# Mutations in a nanobody designed against a Cellulomonas anti-sigma factor antagonist

The target was the anti-sigma factor antagonist from Cellulomonas: MPDVGGVGHTHPMDGRRGSQGRLDVHAEGPVLRVVLVGAVDLVVRERDAPALWRALEAPAVRDVEVDASGVTFLDSMGLSVLVRLARDAAERGVALRMAAVSPRVADLLEQTGVGDWMATLADAR

The starting nanobody, numbered sequentially along its chain, was: DVQLVESGGGLVQPGGSLRLSCAASGFTFSSYNMGWFRQAPGKEREFIGAILPGDGITFYAVSEWGRFTISRDNSKNTLYLQMNSLRPEDTAVYYCAAAGIFGGPRPERYDYWGQGTLVTVSS

Structure prediction before any mutation:
């Protein structure tokens, strides 16, 4: 869903925003390392997040570490990836940590209350 | 005009279940983030959970883990809250809310609110 003040708006896909974003997943034993870079939006969610959902299902996974220090832009579609990741990890008893965040991600997590919500998931363990 | 109208509140015994509905009009329901909140007498409004548009990702306050389910039916412009295993401390006025951008757990981020429906859980 578009979140920037309109419904049904198409968003630019021609690369005129700074760096193109990506989400990478690296399985390192019981740790999934999730790296977010650049503009994390609907394109990243549709293209890259499916591999994350599949990786999280592996029974060996005990921890997820998120490195979002390279994120330059994050909208509601990109944020929904973090929300789902946190929810699904908590449901599976998998610990989640935001190991690093850019100022843009930190601001959005604070403004939305998602950061506090994620902290409550960790405390409920 | 935007309207959110909650219904389905009432008196229920502890351990019971109740399904709340929120009928929406005056905006493009399918593109809005929807949330449920509640307010018990003398307390601040408390986040229950939210459902995102599109994929319909739901997330909940930890205190409600496993007991409450949020769903939406975009064809009927209706948001639902299924509440199971109700306890006396669930007694509150329940509100639905809508946000054009990500709303999340913070009530101040929601643009529109219903009037509320009272749920009383009492033996």
């Amino acid at each position: 869903m578009p979140d920037v003040g309109g419904v049904g708006h198409t968003h630019p896909m021609d690369g005129r925003r700074g760096s193109q974003g990506r989400l990478d997943v690296h399985a390192e034993g019981p740790v999934l390392r999730v790296v977010l870079v650049g503009a994390v939006d609907l394109v990243v969610r549709e293209r890259d997040a499916p591999a994350l959902w599949r990786a999280l299902e592996a029974p060996a996974v005990r921890d997820v570490e998120v490195d979002a220090s390279g994120v330059t832009f994050l909208d509601s579609m990109g944020l929904s990836v973090l929300v789902r990741l946190a929810r699904d990890a908590a449901e599976r008893g998998v610990a989640l940590r935001m190991a690093a965040v850019s100022p843009r991600v930190a601001d959005l997590l604070e403004q939305t209350g998602v950061g506090d919500w994620m902290a409550t998931l960790a405390d409920a363990r | 005009d935007v309207q959110l109208v909650e219904s389905g509140g009432g008196l229920v015994q502890p351990g019971g279940s109740l399904r709340l509905s929120c009928a929406a009009s005056g905006f493009t329901f399918s593109s809005y983030n929807m949330g449920w909140f509640r307010q018990a007498p003398g307390k601040e409004r408390e986040f229950i959970g939210a459902i995102l548009p599109g994929d319909g990702i739901t997330f909940y306050a930890v205190s409600e883990w496993g007991r409450f389910t949020i769903s939406r039916d975009n064809s009927k412009n209706t948001l639902y809250l299924q509440m199971n295993s109700l306890r006396p401390e669930d007694t509150a006025v329940y509100y639905c809310a809508a946000a054009g951008i990500f709303g999340g757990p913070r009530p101040e981020r929601y643009d529109y609110w219903g009037q509320g429906t009272l749920v009383t859980v009492s033996s």

All structures and effects on binding were computed rather than measured.

## Arginine 106 to histidine

Mutating arginine 106 to histidine in CDR3 gave a far poorer predicted binder than the starting design, which remained the baseline. Arg106 had formed salt bridges with target Glu110 and Asp116 and hydrogen bonds to the backbone of Glu110 and Gln111. The mutant could not be placed reliably; histidine, shorter and mostly uncharged, probably suited this acidic patch poorly.

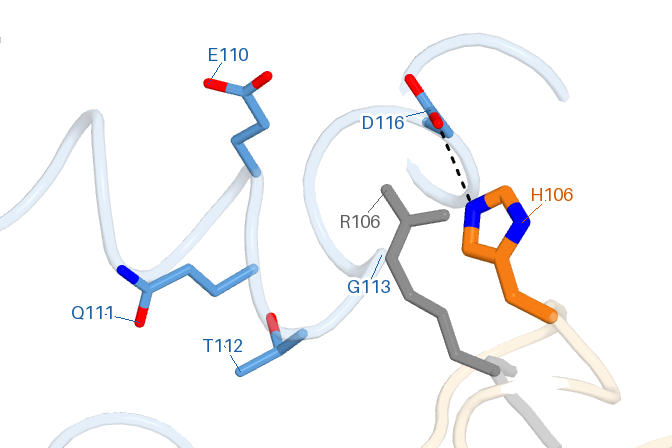
Arginine 106 to histidine near target Glu110 and Asp116, with the old side chain gray, the new one orange and target residues blue. Each close-up shows one of several predicted models, with close polar atoms joined by dashes; the text counts only contacts that most of the models share.

## Proline 105 to isoleucine and arginine 109 to asparagine

The calculation favored proline 105 to isoleucine with arginine 109 to asparagine, and this CDR3 mutant became the baseline. Ile105 kept proline's contact with target Gly113, reached Trp117 and made a backbone-to-backbone hydrogen bond with Thr112, plausibly using the amide hydrogen that proline lacks. Asn109 exchanged arginine's contact with target Thr112 for a hydrogen bond to the Gln111 backbone. This mutant alone could not apportion the credit.

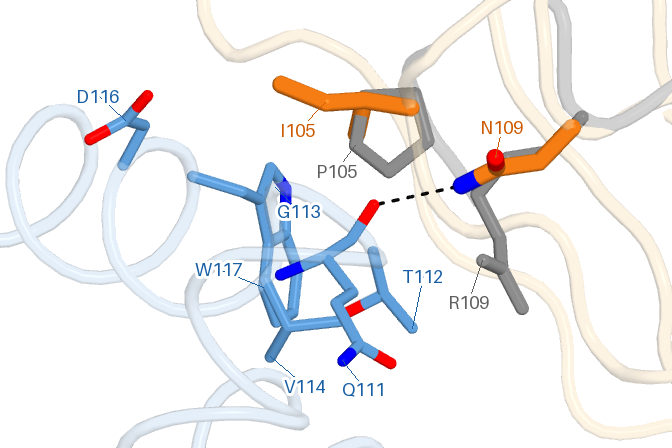
Proline 105 to isoleucine and arginine 109 to asparagine, near target Gln111, Thr112 and Trp117.

## Glycine 104 to histidine and asparagine 109 to tyrosine

Combining glycine 104 to histidine with asparagine 109 to tyrosine in CDR3 was strongly disfavored by the calculation. Gly104 had only grazed target Thr112, while Asn109 had bonded to the target backbone. No dependable complex emerged, so crowding by the new rings was only a conjecture.

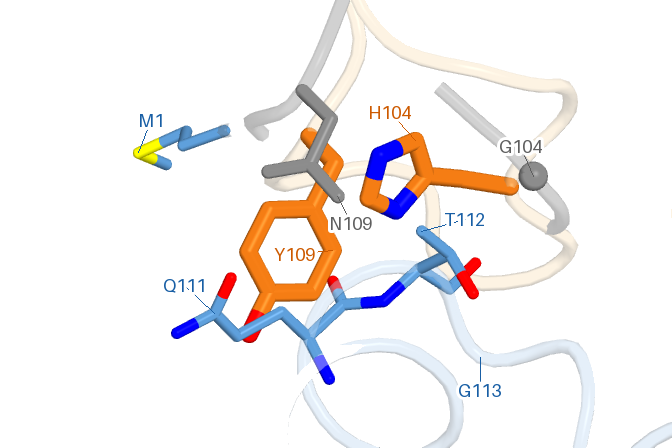
Glycine 104 to histidine and asparagine 109 to tyrosine, near target Gln111 and Thr112.

## Phenylalanine 59 to tryptophan and isoleucine 101 to histidine

Phenylalanine 59 to tryptophan in CDR2, with isoleucine 101 to histidine in CDR3, left predicted binding about unchanged, and the baseline stood. The nanobody nevertheless sat differently. Phe59 had rested on target Val83 and Trp117, whereas Trp59 met Met98, Val101 and Ala106, and the faint contact of position 101 moved from target Ser76 to Asp116. The tie therefore said little about tryptophan's fit at the original site.

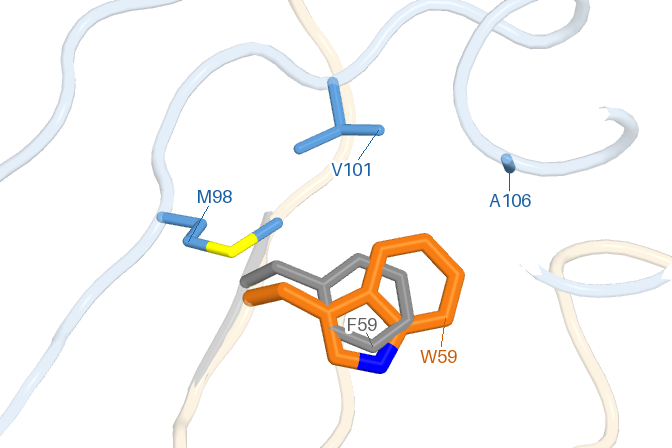
Phenylalanine 59 to tryptophan near target Met98, Val101 and Ala106, with the old binder laid onto the new pose.

## Isoleucine 57 to leucine

Changing isoleucine 57 to leucine in CDR2 produced a better predicted binder, which became the baseline. Ile57 had lain against target Arg84 alone, while Leu57 also reached Ser80 and Val83. Because these side chains are isomers, the gain probably came from shape: leucine branches farther from the backbone and could spread across the target helix.

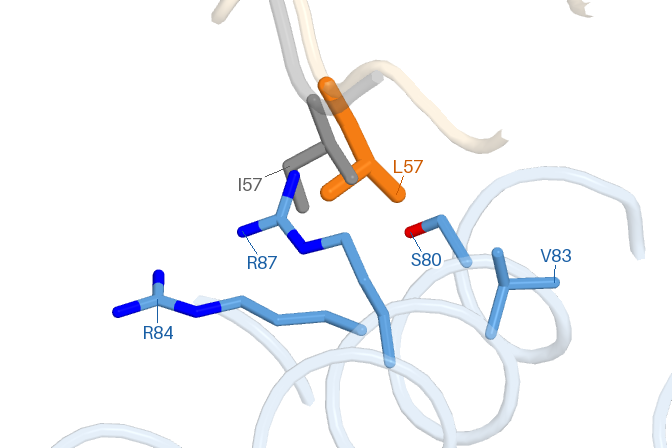
Isoleucine 57 to leucine, near target Ser80, Val83 and Arg84.

## Leucine 57 to glutamate and phenylalanine 102 to tyrosine

The mutant carrying leucine 57 to glutamate and, in CDR3, phenylalanine 102 to tyrosine was a far poorer predicted binder. Glu57 formed salt bridges with target Arg84 and Arg87 but lost Val83. Tyr102 kept target Thr112 and gained Leu108, giving up Ser76, Leu79 and Val114. Binder Asp55 also paired with target Arg45, yet the added charge pairs apparently could not replace the lost nonpolar packing.

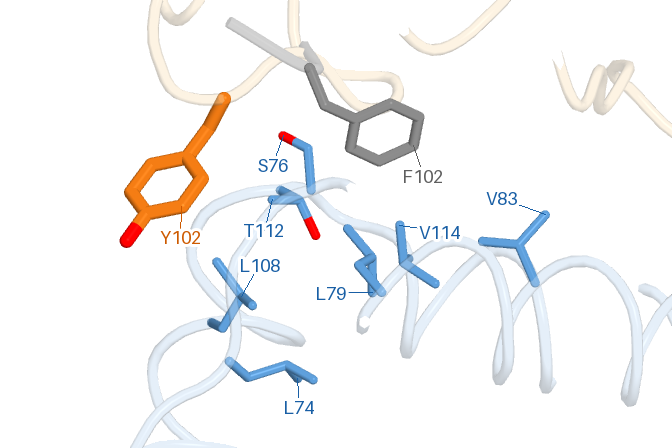
Phenylalanine 102 to tyrosine, near target Leu79, Leu108 and Val114.

## Arginine 106 to lysine

The calculation was essentially indifferent to arginine 106 to lysine, so arginine stayed. Lys106 preserved the hydrogen bond to the target's Glu110 backbone and the packing against Thr112 and Gly113, while the salt bridge switched from Asp116 to Glu110. A long, positive side chain seemed to matter more than its particular acidic partner.

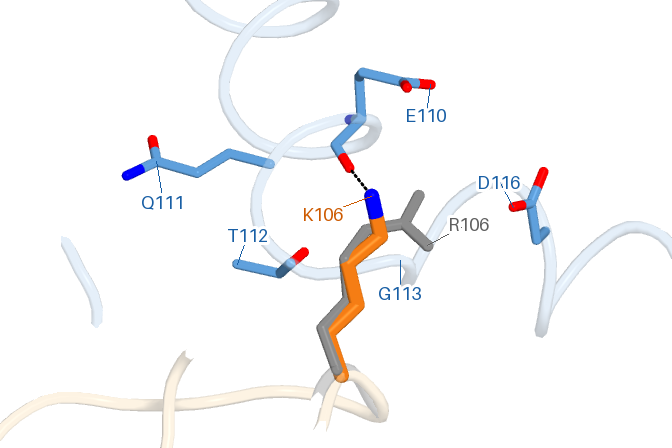
Arginine 106 to lysine, near target Glu110 and Asp116.

## Asparagine 109 to arginine

Reverting asparagine 109 to arginine gave a comparable predicted binder, and asparagine was kept. Arg109 leaned on target Gln111 and Thr112 instead of bonding to the Gln111 backbone. The neutral reversal suggested that Ile105 had supplied most of the earlier joint gain.

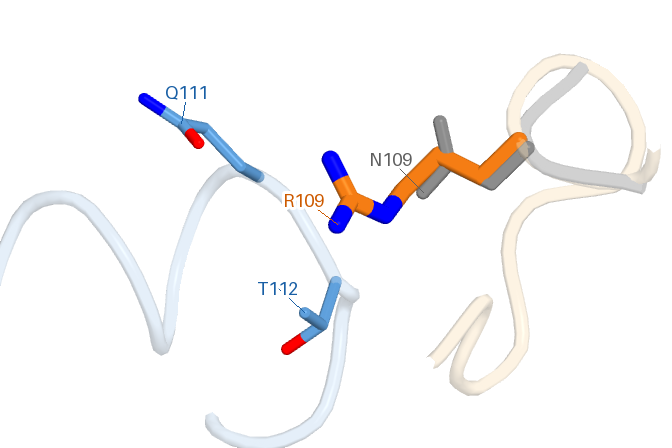
Asparagine 109 to arginine, near target Gln111 and Thr112.

## Phenylalanine 102 to isoleucine and arginine 106 to asparagine

Together, phenylalanine 102 to isoleucine and arginine 106 to asparagine were heavily disfavored by the calculation. Ile102 retained target Ser76, Leu79 and Thr112 but missed Val114. Neutral Asn106 bonded to the target's Gln111 backbone and had no salt bridge, and framework Trp65 lost target Glu91. Reduced packing, lost charge or both could have been responsible.

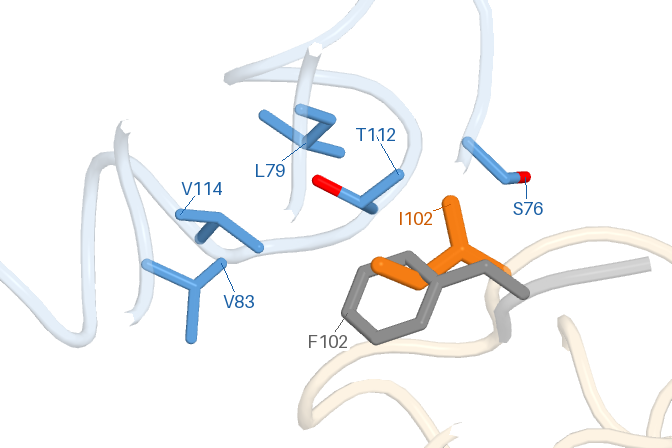
Phenylalanine 102 to isoleucine, near target Ser76, Leu79 and Val114.

## Phenylalanine 102 to threonine and asparagine 109 to arginine

A much poorer predicted binder resulted from phenylalanine 102 to threonine with asparagine 109 to arginine. Of the ring's target partners, the small, polar Thr102 kept only Leu79. Arg109 again lay against target Gln111 and Thr112; since that mutation had been neutral alone, the loss probably arose at position 102.

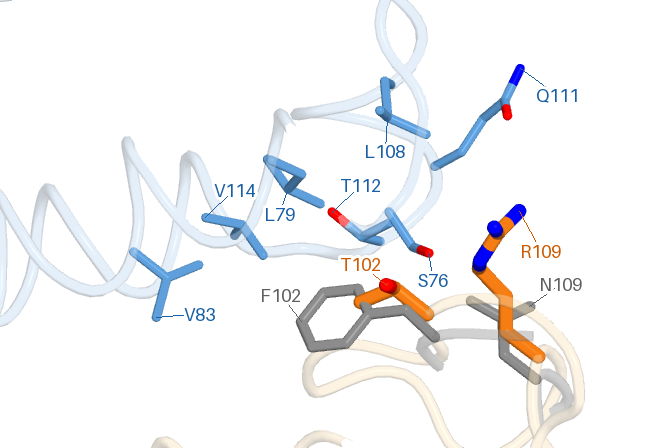
Phenylalanine 102 to threonine and asparagine 109 to arginine, near target Leu79, Gln111 and Thr112.

## Phenylalanine 102 to tyrosine

On its own, phenylalanine 102 to tyrosine made a far poorer predicted binder. Tyr102 hydrogen-bonded to the backbone of target Leu74 and touched Asp75, Ser76, Leu108 and Thr112, but left Leu79 and Val114. Binder Asp55 again paired with target Arg45. Accommodating the hydroxyl appeared to draw the ring out of its hydrophobic seat between the target helices.

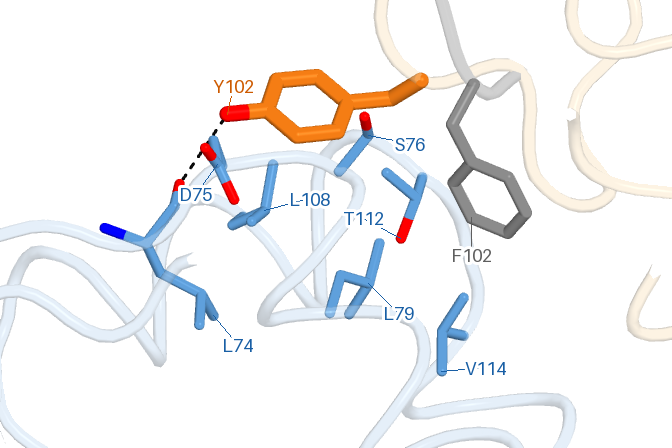
Phenylalanine 102 to tyrosine, near target Leu74, Leu79 and Val114.

## Phenylalanine 59 to leucine and glycine 104 to leucine

The calculation strongly disfavored phenylalanine 59 to leucine paired with glycine 104 to leucine. Leu59 still met target Val83 and Trp117. Leu104 reached target Leu79, while binder Phe102 traded Leu79 and Val114 for Leu108. Binder Thr58 gained a hydrogen bond to target Arg87, and Ile105 a contact with target Val114. Leu104 may have displaced Phe102, although neither mutation was tested alone.

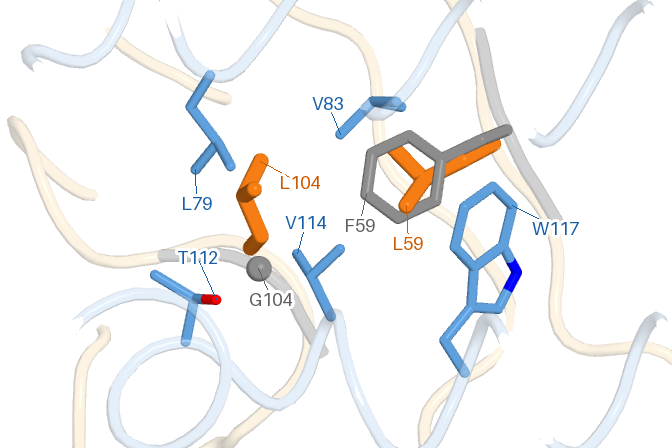
Phenylalanine 59 to leucine and glycine 104 to leucine, near target Leu79, Val83 and Trp117.

## Leucine 57 to tyrosine and isoleucine 101 to asparagine

With leucine 57 to tyrosine and isoleucine 101 to asparagine, the nanobody was a much poorer predicted binder. Tyr57 hydrogen-bonded to target Arg87, Asp88 and the Arg84 backbone, but no longer covered Ser80 or Val83. Asn101 made no lasting contact where isoleucine had brushed target Ser76. Polar bonds again seemed a poor exchange for leucine's packing, though position 101 may have contributed.

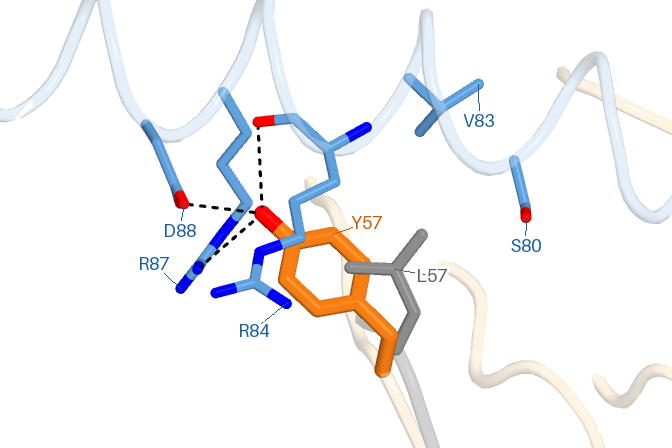
Leucine 57 to tyrosine, near target Arg84, Arg87 and Asp88.

## Leucine 57 to histidine and phenylalanine 59 to isoleucine

Leucine 57 to histidine, joined by phenylalanine 59 to isoleucine, was sharply disfavored by the calculation. The original side chains had together covered target Ser80, Val83, Arg84 and Trp117. A polar ring and a smaller aliphatic group may have weakened that cover, but the mutant's placement was too uncertain to tell.

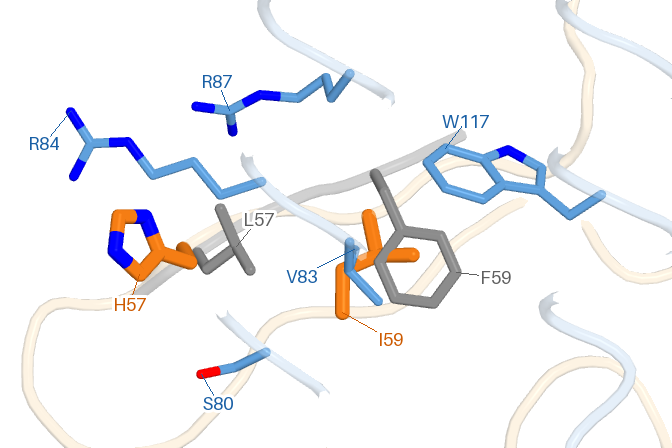
Leucine 57 to histidine and phenylalanine 59 to isoleucine, laid onto the earlier design's pose near target Val83 and Trp117.

## Isoleucine 105 to glutamate

Mutating isoleucine 105 to glutamate yielded a far poorer predicted binder. Ile105 had packed against target Gly113 and Trp117 and bonded to the Thr112 backbone. No trustworthy arrangement was found for the mutant, perhaps because a charged group was costly to bury against the target's tryptophan.

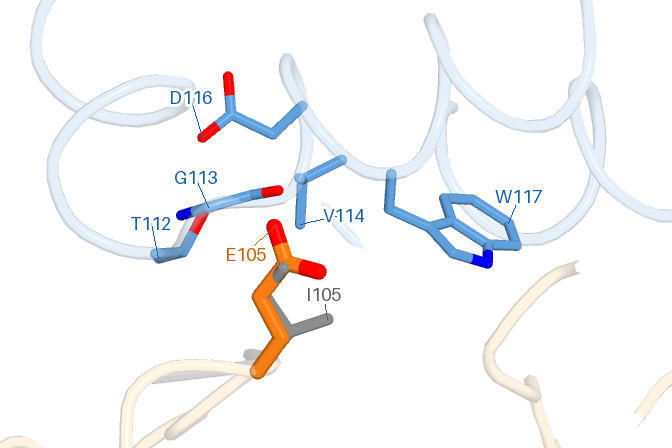
Isoleucine 105 to glutamate, laid onto the earlier design's pose near target Gly113 and Trp117.

## Leucine 57 to valine

Shortening leucine 57 to valine was strongly disfavored by the calculation. Val57 kept target Arg84 but lost Ser80 and Val83, while binder Asp55 gained packing and a salt bridge with target Arg45. Valine, like isoleucine, branches close to the backbone and presumably lacked leucine's reach.

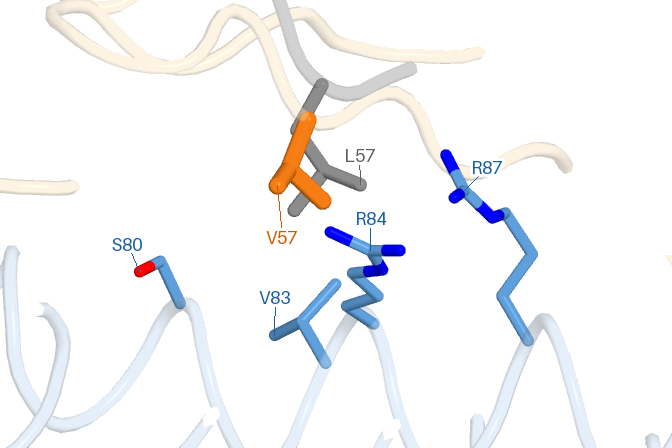
Leucine 57 to valine, near target Ser80, Val83 and Arg84.

## Glycine 104 to alanine

Glycine 104 to alanine gave a poorer predicted binder. Ala104 packed against target Thr112, which glycine had only skimmed, and binder Asp55 paired with target Arg45. These added contacts did not explain the decline; the loop may have needed glycine's small size or backbone freedom.

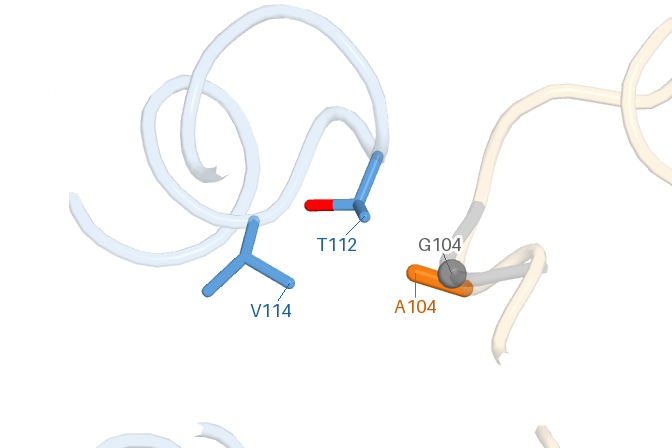
Glycine 104 to alanine, near target Thr112 and Val114.

## Isoleucine 105 to arginine

The calculation heavily disfavored isoleucine 105 to arginine. The mutant could not be positioned with confidence, leaving the fate of isoleucine's contacts with target Thr112, Gly113 and Trp117 unknown. Since both charges had fared badly here, the site probably preferred a nonpolar side chain.

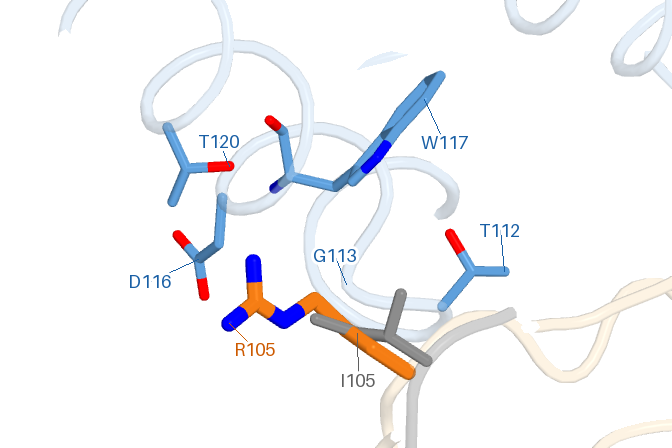
Isoleucine 105 to arginine, laid onto the earlier design's pose near target Gly113 and Trp117.

## Isoleucine 57 to leucine, proline 105 to isoleucine and arginine 109 to asparagine

The best design overall carried these three mutations and was a far better predicted binder than the start, with a confidently modelled interface. Its sequence was: DVQLVESGGGLVQPGGSLRLSCAASGFTFSSYNMGWFRQAPGKEREFIGAILPGDGLTFYAVSEWGRFTISRDNSKNTLYLQMNSLRPEDTAVYYCAAAGIFGGIRPENYDYWGQGTLVTVSS

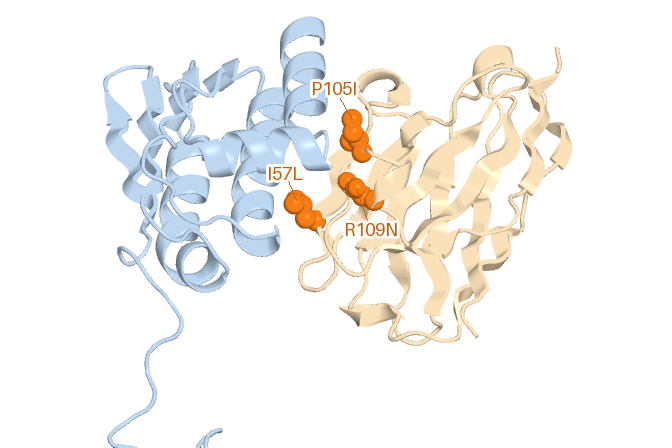
The final complex, with the target pale blue, the binder pale orange and side chains differing from the start as orange spheres.

The predictions favored a binder that covered the target's helices with closely fitting nonpolar side chains. In CDR2, this meant leucine at 57 against target Ser80, Val83 and Arg84, beside Phe59, never mutated alone, on target Val83 and Trp117. In CDR3, it meant phenylalanine at 102 against target Leu79 and Val114, glycine at 104, and isoleucine at 105 against target Gly113 and Trp117. Position 106 did best with arginine or lysine near target Glu110 and Asp116, whereas 109 accepted asparagine or arginine. Backbone hydrogen bonds from binder Thr58 and Tyr60 and packing by Val62 and Trp65 completed the interface, though these positions were not varied.

The predictions disfavored charge at 105, added bulk at 104, shorter neutral residues at 106, and smaller or more polar replacements at 57 and 102. New salt bridges and hydrogen bonds did not rescue any mutant that gave up the nonpolar packing of Leu57 or Phe102.